# Mutating a minibinder against a FAS1-like dehydratase domain

The target was a FAS1-like dehydratase domain-containing protein from Betaproteobacteria.

Target sequence: MALDRSRIGYCLPAFTVTVEPAALAAFAEAIGDPDPACREIAPPTFMKVLEGQDNSSRRIMEALGADLKRILHAEQQFEYVAPIRAGMKVSVARCVADIYDRREGQLEFALIETTFADEEAGVLGRSRQLVLVRNPPRSDEA

Starting minibinder: MKRFVVRVRLVPDGDRVILTLEGFDPERDEWKVVHRKTLPLSALSLPNFEKVFPREAGRVIRWP

This is the structural model for those sequences.
């Protein structure tokens, strides 16, 4: 298997990202928000921007033992219980929640769960990212 | 606050990828397709996905 199953439960050290009003305005403009300069609540997909900070996506994929050239994104989920707001200092904690395979190892999956929290508001939400690695069939053993 | 959940599923189709945006409807306990888009397979590379995806999906996925 290409993915390192012993990494189930592994977490990166948590990092903090400040939701800068200027970054929020730029993102809102890029997605066609009608009033981007006044955006107080981050649009739902901004969570993806936050989770990728601190070079964390490369770090967690390397921890899996994954070849970055062979990783495919299979699913991305965002779940909010409270909005992300301009000026928040958001704690970002990324963990490998599961690693599993299908088709006798031809498809390997890693589920990465990212928790977003604010000191005052508590947990804001979670993202779940499913990545996929495709392996050739084992022709001499199948 | 009502739970807000969205997901994006990526299904390869030859040398292309069908990106399906789904929102969860808590009253019906089911996922509903909101949008589909076809992208080249290269869009799934790590740097391209992280840069392009939140912007492209953000044009369609908005707060209710």
């Amino acid at each position: 298997m290409a993915l390192d199953r012993s990494r189930i439960g592994y977490c990166l050290p948590a990092f903090t990202v400040t939701v800068e009003p200027a970054a929020l305005a730029a993102f809102a403009e890029a997605i066609g928000d009608p009033d981007p300069a006044c955006r107080e609540i981050a649009p739902p997909t901004f969570m993806k921007v936050l989770e990728g900070q601190d070079n964390s996506s490369r770090r967690i994929m390397e921890a899996l033992g994954a070849d970055l050239k062979r990783i495919l994104h299979a699913e991305q989920q965002f779940e909010y219980v409270a909005p992300i707001r301009a000026g928040m200092k958001v704690s970002v904690a990324r963990c490998v929640a599961d690693i599993y395979d299908r088709r006798e190892g031809q498809l390997e999956f890693a589920l990465i769960e990212t928790t977003f929290a604010d000191e005052e508001a508590g947990v804001l939400g979670r993202s779940r990212q499913l990545v996929l690695v495709r392996n050739p069939p084992r022709s001499d053993e199948a | 606050m009502k739970r807000f959940v969205v997901r994006v599923r990526l299904v390869p189709d030859g040398d292309r990828v069908i990106l399906t945006l789904e929102g969860f409807d808590p009253e019906r306990d089911e996922w509903k397709v909101v949008h589909r888009k076809t992208l080249p397979l290269s869009a799934l590379s790590l740097p391209n996905f992280e840069k392009v995806f939140p912007r492209e999906a953000g044009r369609v996925i908005r707060w209710p």

All structures and outcomes here were computed rather than measured, with each mutation's effect inferred from a prediction of the interface.

## Along the binder's first strand

The first step introduced L10V and A43E into the starting design, the initial parent sequence. Binder L10, in the first strand, lay against target H73 and A74 and shared a backbone hydrogen bond with A74, while binder A43 sat in a loop without a lasting contact. With these mutations, predicted binding came out weaker than for the parent sequence, which was kept. The variant could not be placed reliably on the target, leaving the cause unclear.

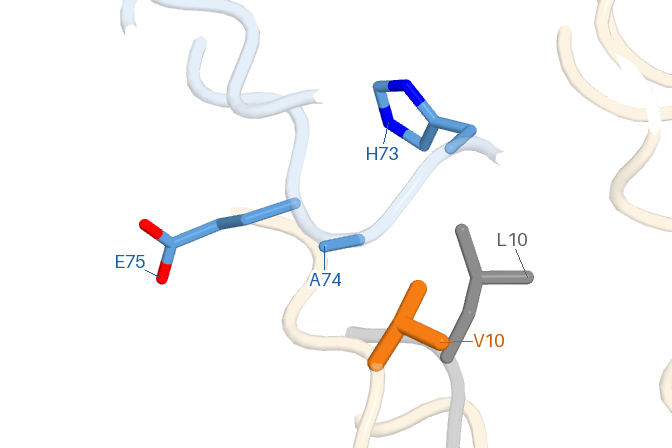
L10V near target H73, A74 and E75, with the old side chain gray, the new one orange and target residues blue. Dashes in these pictures mark polar contacts in a single prediction; only those that persist from model to model count as bonds in the text.

Next came V6L, at a strand residue that touched target F78 and hydrogen-bonded to its backbone. The V6L variant looked like a worse binder in the prediction and was dropped. Leucine kept both interactions, and the small shifts elsewhere offered little explanation. Valine's β-branched side chain favors strand geometry, which may matter more here than extra bulk.

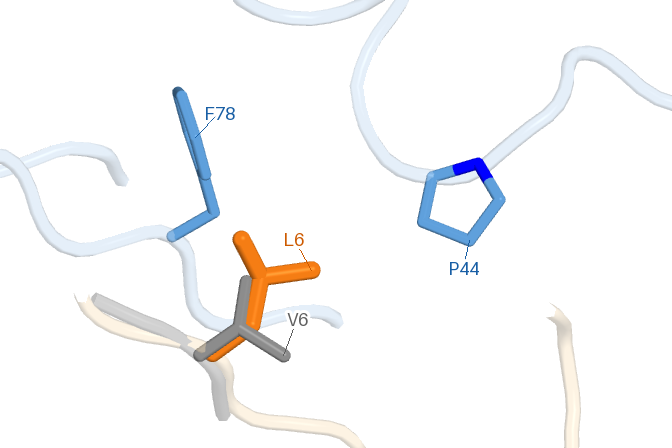
V6L beside target P44 and F78.

The third step combined R9E, F49Y and F53I. Binder R9 formed a salt bridge with target E75. In the binder's helix, F49 touched target K48 and H73, and F53 touched target Q76 and F78. This binder was predicted to bind about as strongly as the parent sequence, which stayed in place. E9 lost the bridge, Y49 added a hydrogen bond to target Q129, I53 met target H73 and Q76, and the backbone pairing near the binder's N-terminus shifted. Gains and losses may have cancelled.

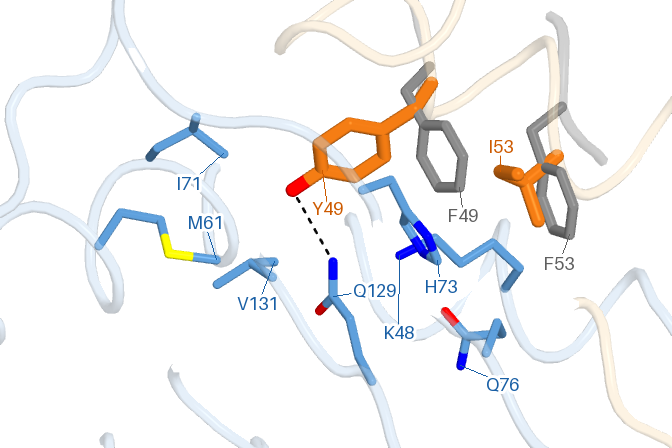
F49Y and F53I among target K48, H73, Q76 and Q129.

## The loops and their neighbors

L44E, I61F and W63R altered three hydrophobic loop residues. Binder L44 touched target L72, and binder I61 touched target P44 and T45. Binder W63 nestled against target I41, P44 and Y80 and hydrogen-bonded to the backbone of A42. With these mutations, computed binding came out far weaker, and they were discarded. No dependable binding mode emerged. Putting charges on two nonpolar contact sites was a plausible cause, though no single mutation could be blamed.

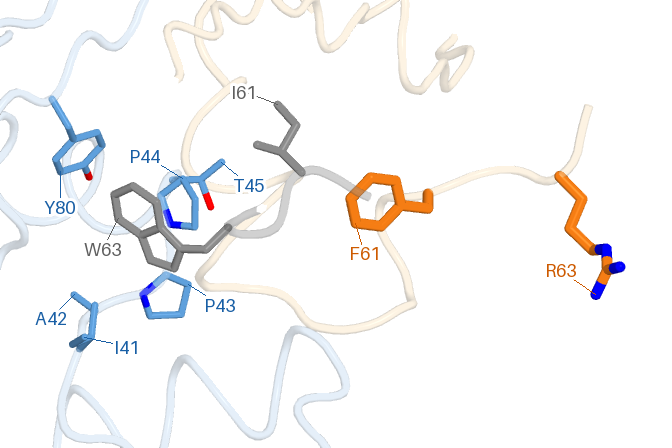
W63R and I61F near target I41, P44, T45 and Y80, with the variant laid onto the parent's pose.

The next step paired R7P with R55V. Binder R7 lay along target E75 and Q77, forming a salt bridge with E75, while helix residue R55 touched target A30. The variant looked like a worse binder in the model and was set aside. V55 reached target F27 as well as A30, but P7 only grazed the target, and binder F4 and V6 lost their backbone hydrogen bonds to it. Proline lacks an amide hydrogen and distorts strands, so it probably masked any benefit from valine.

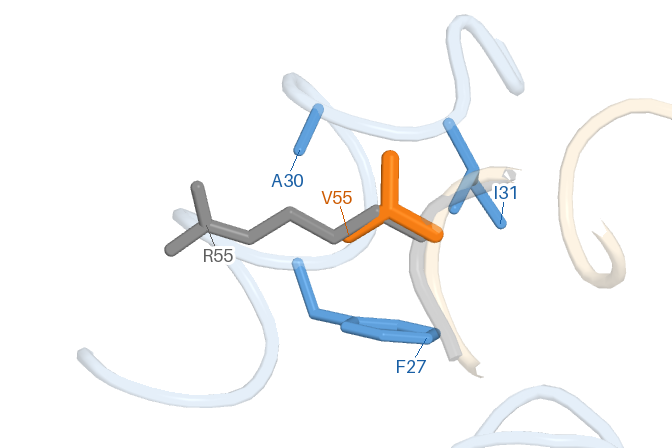
R55V beside target F27, A30 and I31.

R3F, F4L and L46V followed. Binder R3 formed a salt bridge with target E79, and binder L46 touched target S57. Binder F4 rested against target P44 and Y80, with a backbone hydrogen bond to Y80. This binder was predicted to bind more weakly, so the parent sequence remained. F3 traded the bridge for contact with target Y80, and L4 retained only target P44. V46 found target M61, L68 and I71, but this apparently did not offset the losses near the N-terminus.

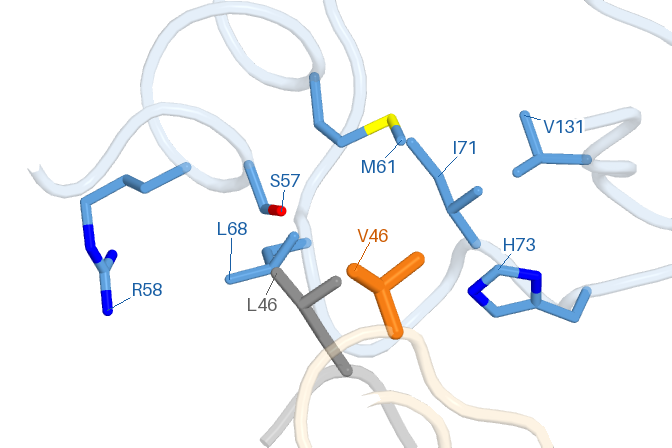
L46V among target S57, M61, L68 and I71.

Another step made F4H, R7Y and W31L. It revisited the binder's contacts with target P44 and Y80 (F4) and with E75 and Q77 (R7), along with third-strand W31, which brushed target Q77. Predicted binding came out weaker, and the mutations were not kept. H4 preserved the backbone bond but lost the side-chain packing, Y7 touched only target Q77, and L31 made no consistent contact. The smaller, more polar histidine probably suited the proline and tyrosine surface less well, and the lost salt bridge may have added to the cost.

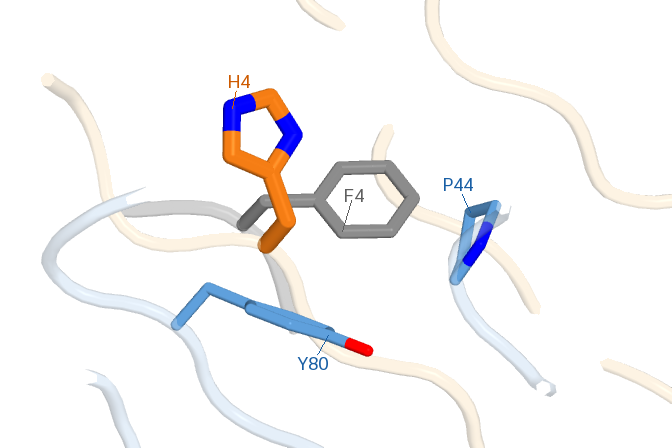
F4H beside target P44 and Y80.

R7S, F49S and W63V shortened three binder side chains, which had met target E75 and Q77, K48 and H73, and I41, P44 and Y80, respectively. This variant looked like a far worse binder in the prediction and was abandoned. Its position on the target was uncertain. Stripping contact surface from strand, helix and tail at once probably left too little to hold it.

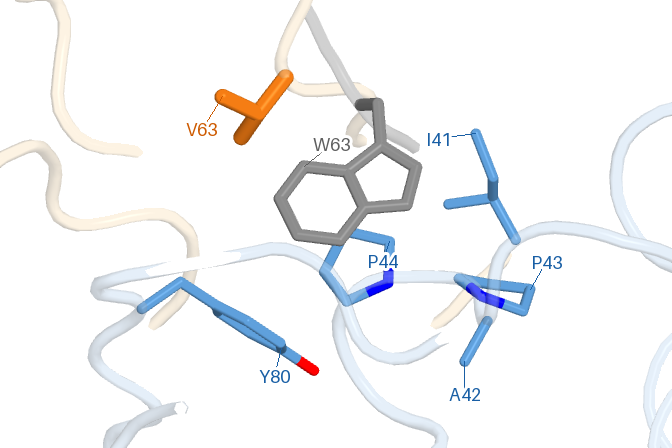
W63V near target I41, A42, P44 and Y80.

## The binder's helix

R55I was then tested alone, replacing the arginine that touched target A30. This binder was predicted to bind more strongly and became the parent sequence. I55 still touched A30, and the contacts changed too little to explain the gain. A nonpolar side chain probably suited the patch of target F27, A30 and I31 better than a charged one, consistent with valine's earlier reach toward F27.

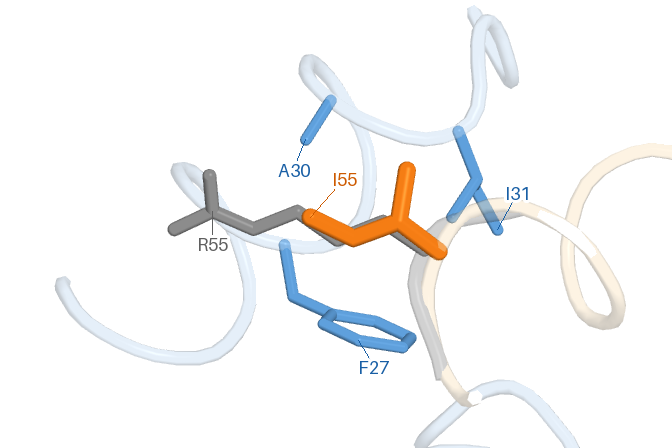
R55I beside target F27, A30 and I31.

The following step added L44F, F49Y and R62K. In this parent, binder L44 touched target L72 and hydrogen-bonded to H73, and binder F49 lay against target K48 and H73. Binder R62 bonded to the backbone of target I31 and formed a salt bridge with D33. With these mutations, modelled binding came out stronger, and all three were carried forward. F44 had no stable contact and K62 only faint ones, whereas Y49 kept its packing and gained a hydrogen bond to target Q76. Its hydroxyl was a plausible contributor, although the earlier combination containing F49Y had brought no net gain.

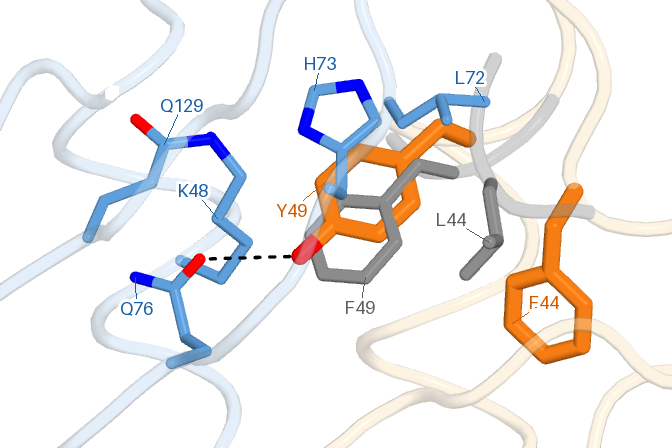
F49Y and L44F near target K48, L72, H73 and Q76.

## The strand pairing with target A74 to Y80

F4L, V8L and Y49F came next. Binder F4 still engaged target P44 and Y80, binder V8 shared a backbone hydrogen bond with target Q76, and binder Y49 also bonded to Q76. The variant looked like a far worse binder in the model, so the parent sequence stood. L8 kept its backbone bond, but L4 again lost target Y80 and F49 lost its bond to Q76. Salt bridges from binder R9 and E50 also disappeared. The result suggested a preference for phenylalanine at position 4, without isolating it.

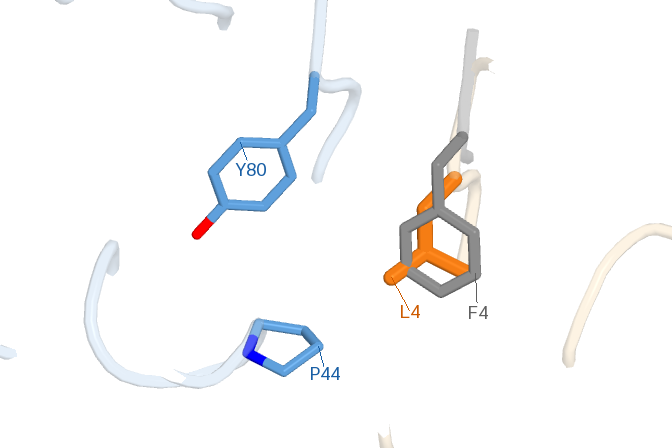
F4L beside target P44 and Y80.

The next step combined V5I, W31F and H35G. Binder V5 lay against target Q77 and E79. In the binder's third strand, W31 touched target Q77 and H35 had no regular partner. This binder was predicted to bind more strongly and became the new parent sequence. I5 kept the same partners, F31 only skimmed Q77, and G35 stayed clear of the target. Isoleucine adds surface while remaining β-branched, but the contacts did not reveal the source of the gain.

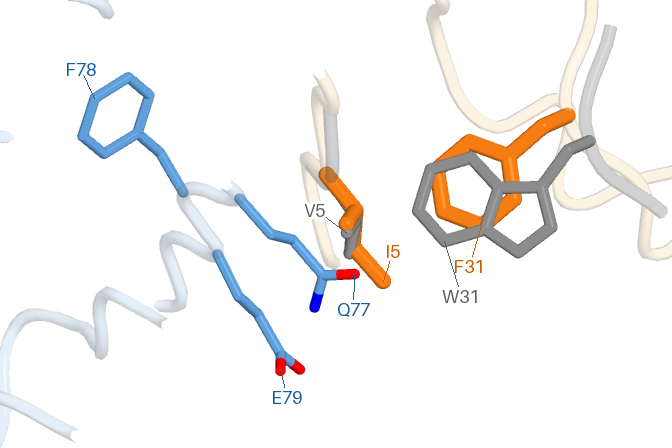
V5I and W31F near target Q77, F78 and E79.

F4I and V6A then changed the strand residues facing target P44 and Y80 (binder F4) and F78 (binder V6). Expected binding came out far weaker, and neither mutation was retained. I4 made only glancing contacts, A6 kept its backbone bond but no longer packed against F78, and binder M1 came away from target V81, A82 and P83. The smaller side chains probably left this hydrophobic surface poorly covered.

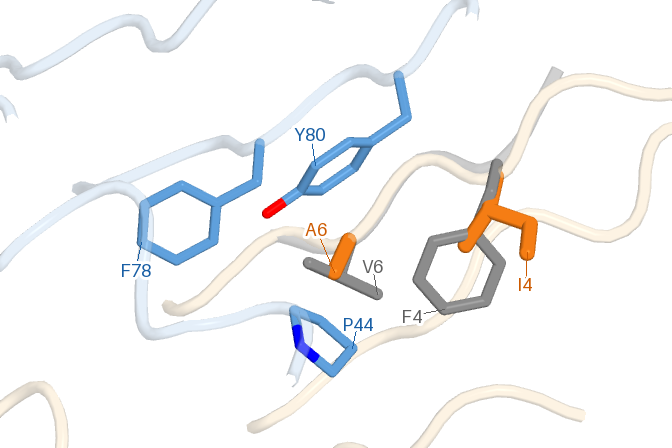
F4I and V6A near target P44, F78 and Y80.

## Where the helix and tail meet the target

F44A, R59K and I61R were tested together. Binder F44 brushed target I71 and H73, and binder I61 touched target P44. Binder R59 lay against target I31 and hydrogen-bonded to the backbone of A30. The variant looked like a far worse binder in the prediction and was dropped. No trustworthy placement was found. A charge beside the target's proline, or the loss of arginine's backbone bond, could have contributed.

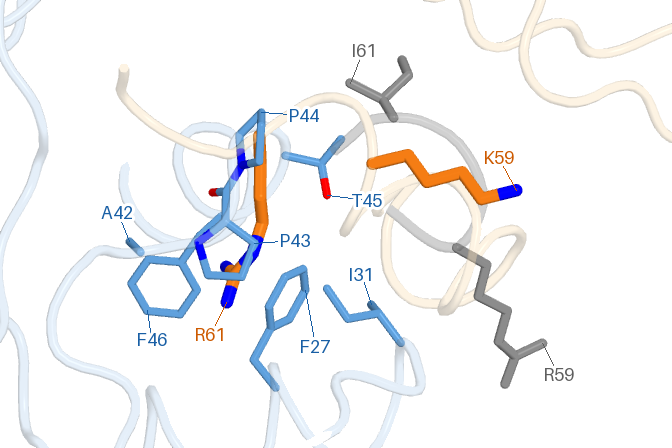
I61R and R59K near target F27, I31, P44 and T45, with the variant laid onto the parent's pose.

F53L and I61L were both hydrophobic swaps. Binder F53 touched target Q76 and F78, and binder I61 touched target P44. This binder was predicted to bind more strongly, and it replaced the parent sequence. L53 kept only Q76, while L61 shifted to target T45. No added packing explained the gain, though leucine may have fitted one or both sites more comfortably.

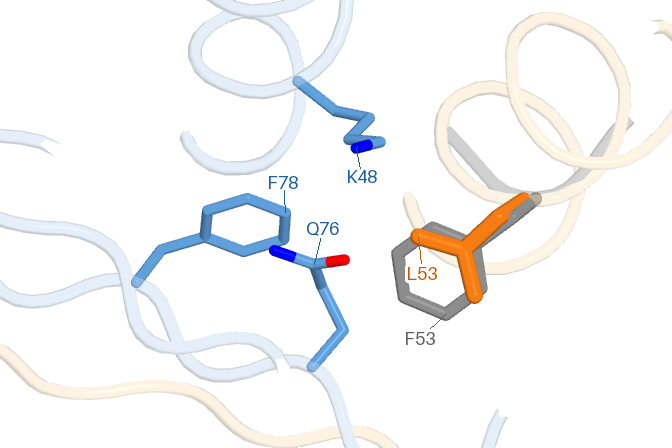
F53L near target K48, Q76 and F78.

Y49L and L53T changed two helix residues that both met target Q76, with binder Y49 also touching target K48 and H73. With these mutations, predicted binding came out weaker, and the parent sequence was kept. L49 retained only H73, T53 lost steady contact, and binder E50 lost its salt bridge to target K48. Leucine could not supply tyrosine's hydrogen bond, and threonine was probably too short and polar for its site.

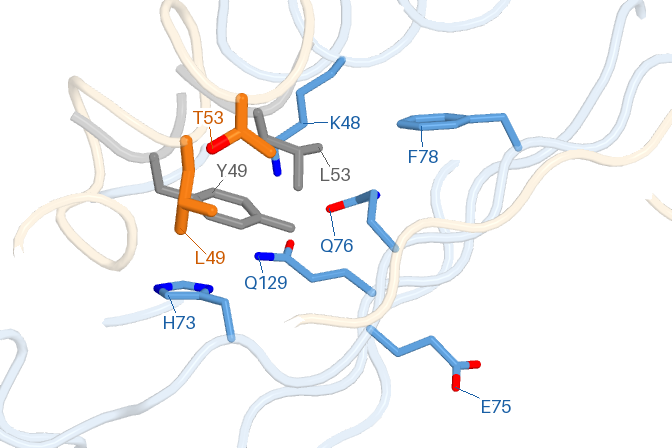
Y49L and L53T among target K48, H73, Q76 and F78.

## What the interface asks of a binder

The best design carried V5I, W31F, H35G, L44F, F49Y, F53L, R55I, I61L and R62K. It was predicted to bind far better than the starting design, with a confidently modelled interface.

Final sequence: MKRFIVRVRLVPDGDRVILTLEGFDPERDEFKVVGRKTLPLSAFSLPNYEKVLPIEAGRVLKWP

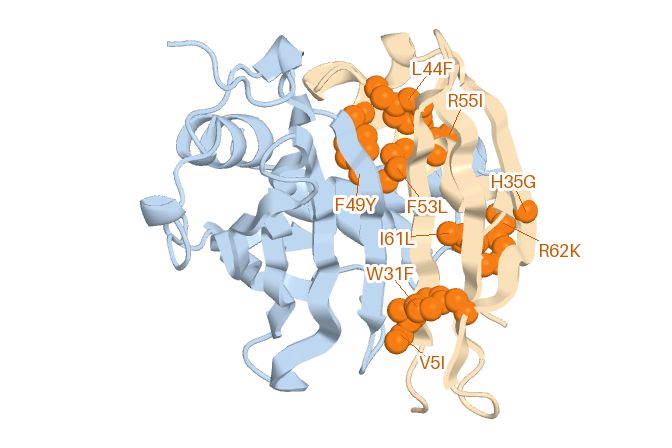
The final complex, with the target pale blue, the binder pale orange and side chains that differ from the start as orange spheres.

The predictions favored a binder strand whose residues 4, 6, 8 and 10 paired by backbone hydrogen bonds with target Y80, F78, Q76 and A74. Phenylalanine suited binder position 4, valine suited 6, and a β-branched side chain suited 5. Binder R3 and R7 faced the target's acidic E79 and E75.

In the binder's helix, the favored set was tyrosine at 49 bonding to target Q76, E50 bridging to target K48, leucine at 53, and isoleucine at 55 against target F27, A30 and I31. Binder P54, never mutated, sat among target F27, T45, K48 and V49, while R59 bonded to the backbone of target A30. The tail contributed aliphatic L61, K62 bridging to target D33, and W63 against target I41, P44 and Y80.

The predictions argued against proline in the pairing strand, smaller side chains at binder positions 4, 6, 49 and 63, and charges at 61 or 63. These cautions came from combined mutations, and only V6L (predicted weaker) and R55I (predicted stronger) were tested alone.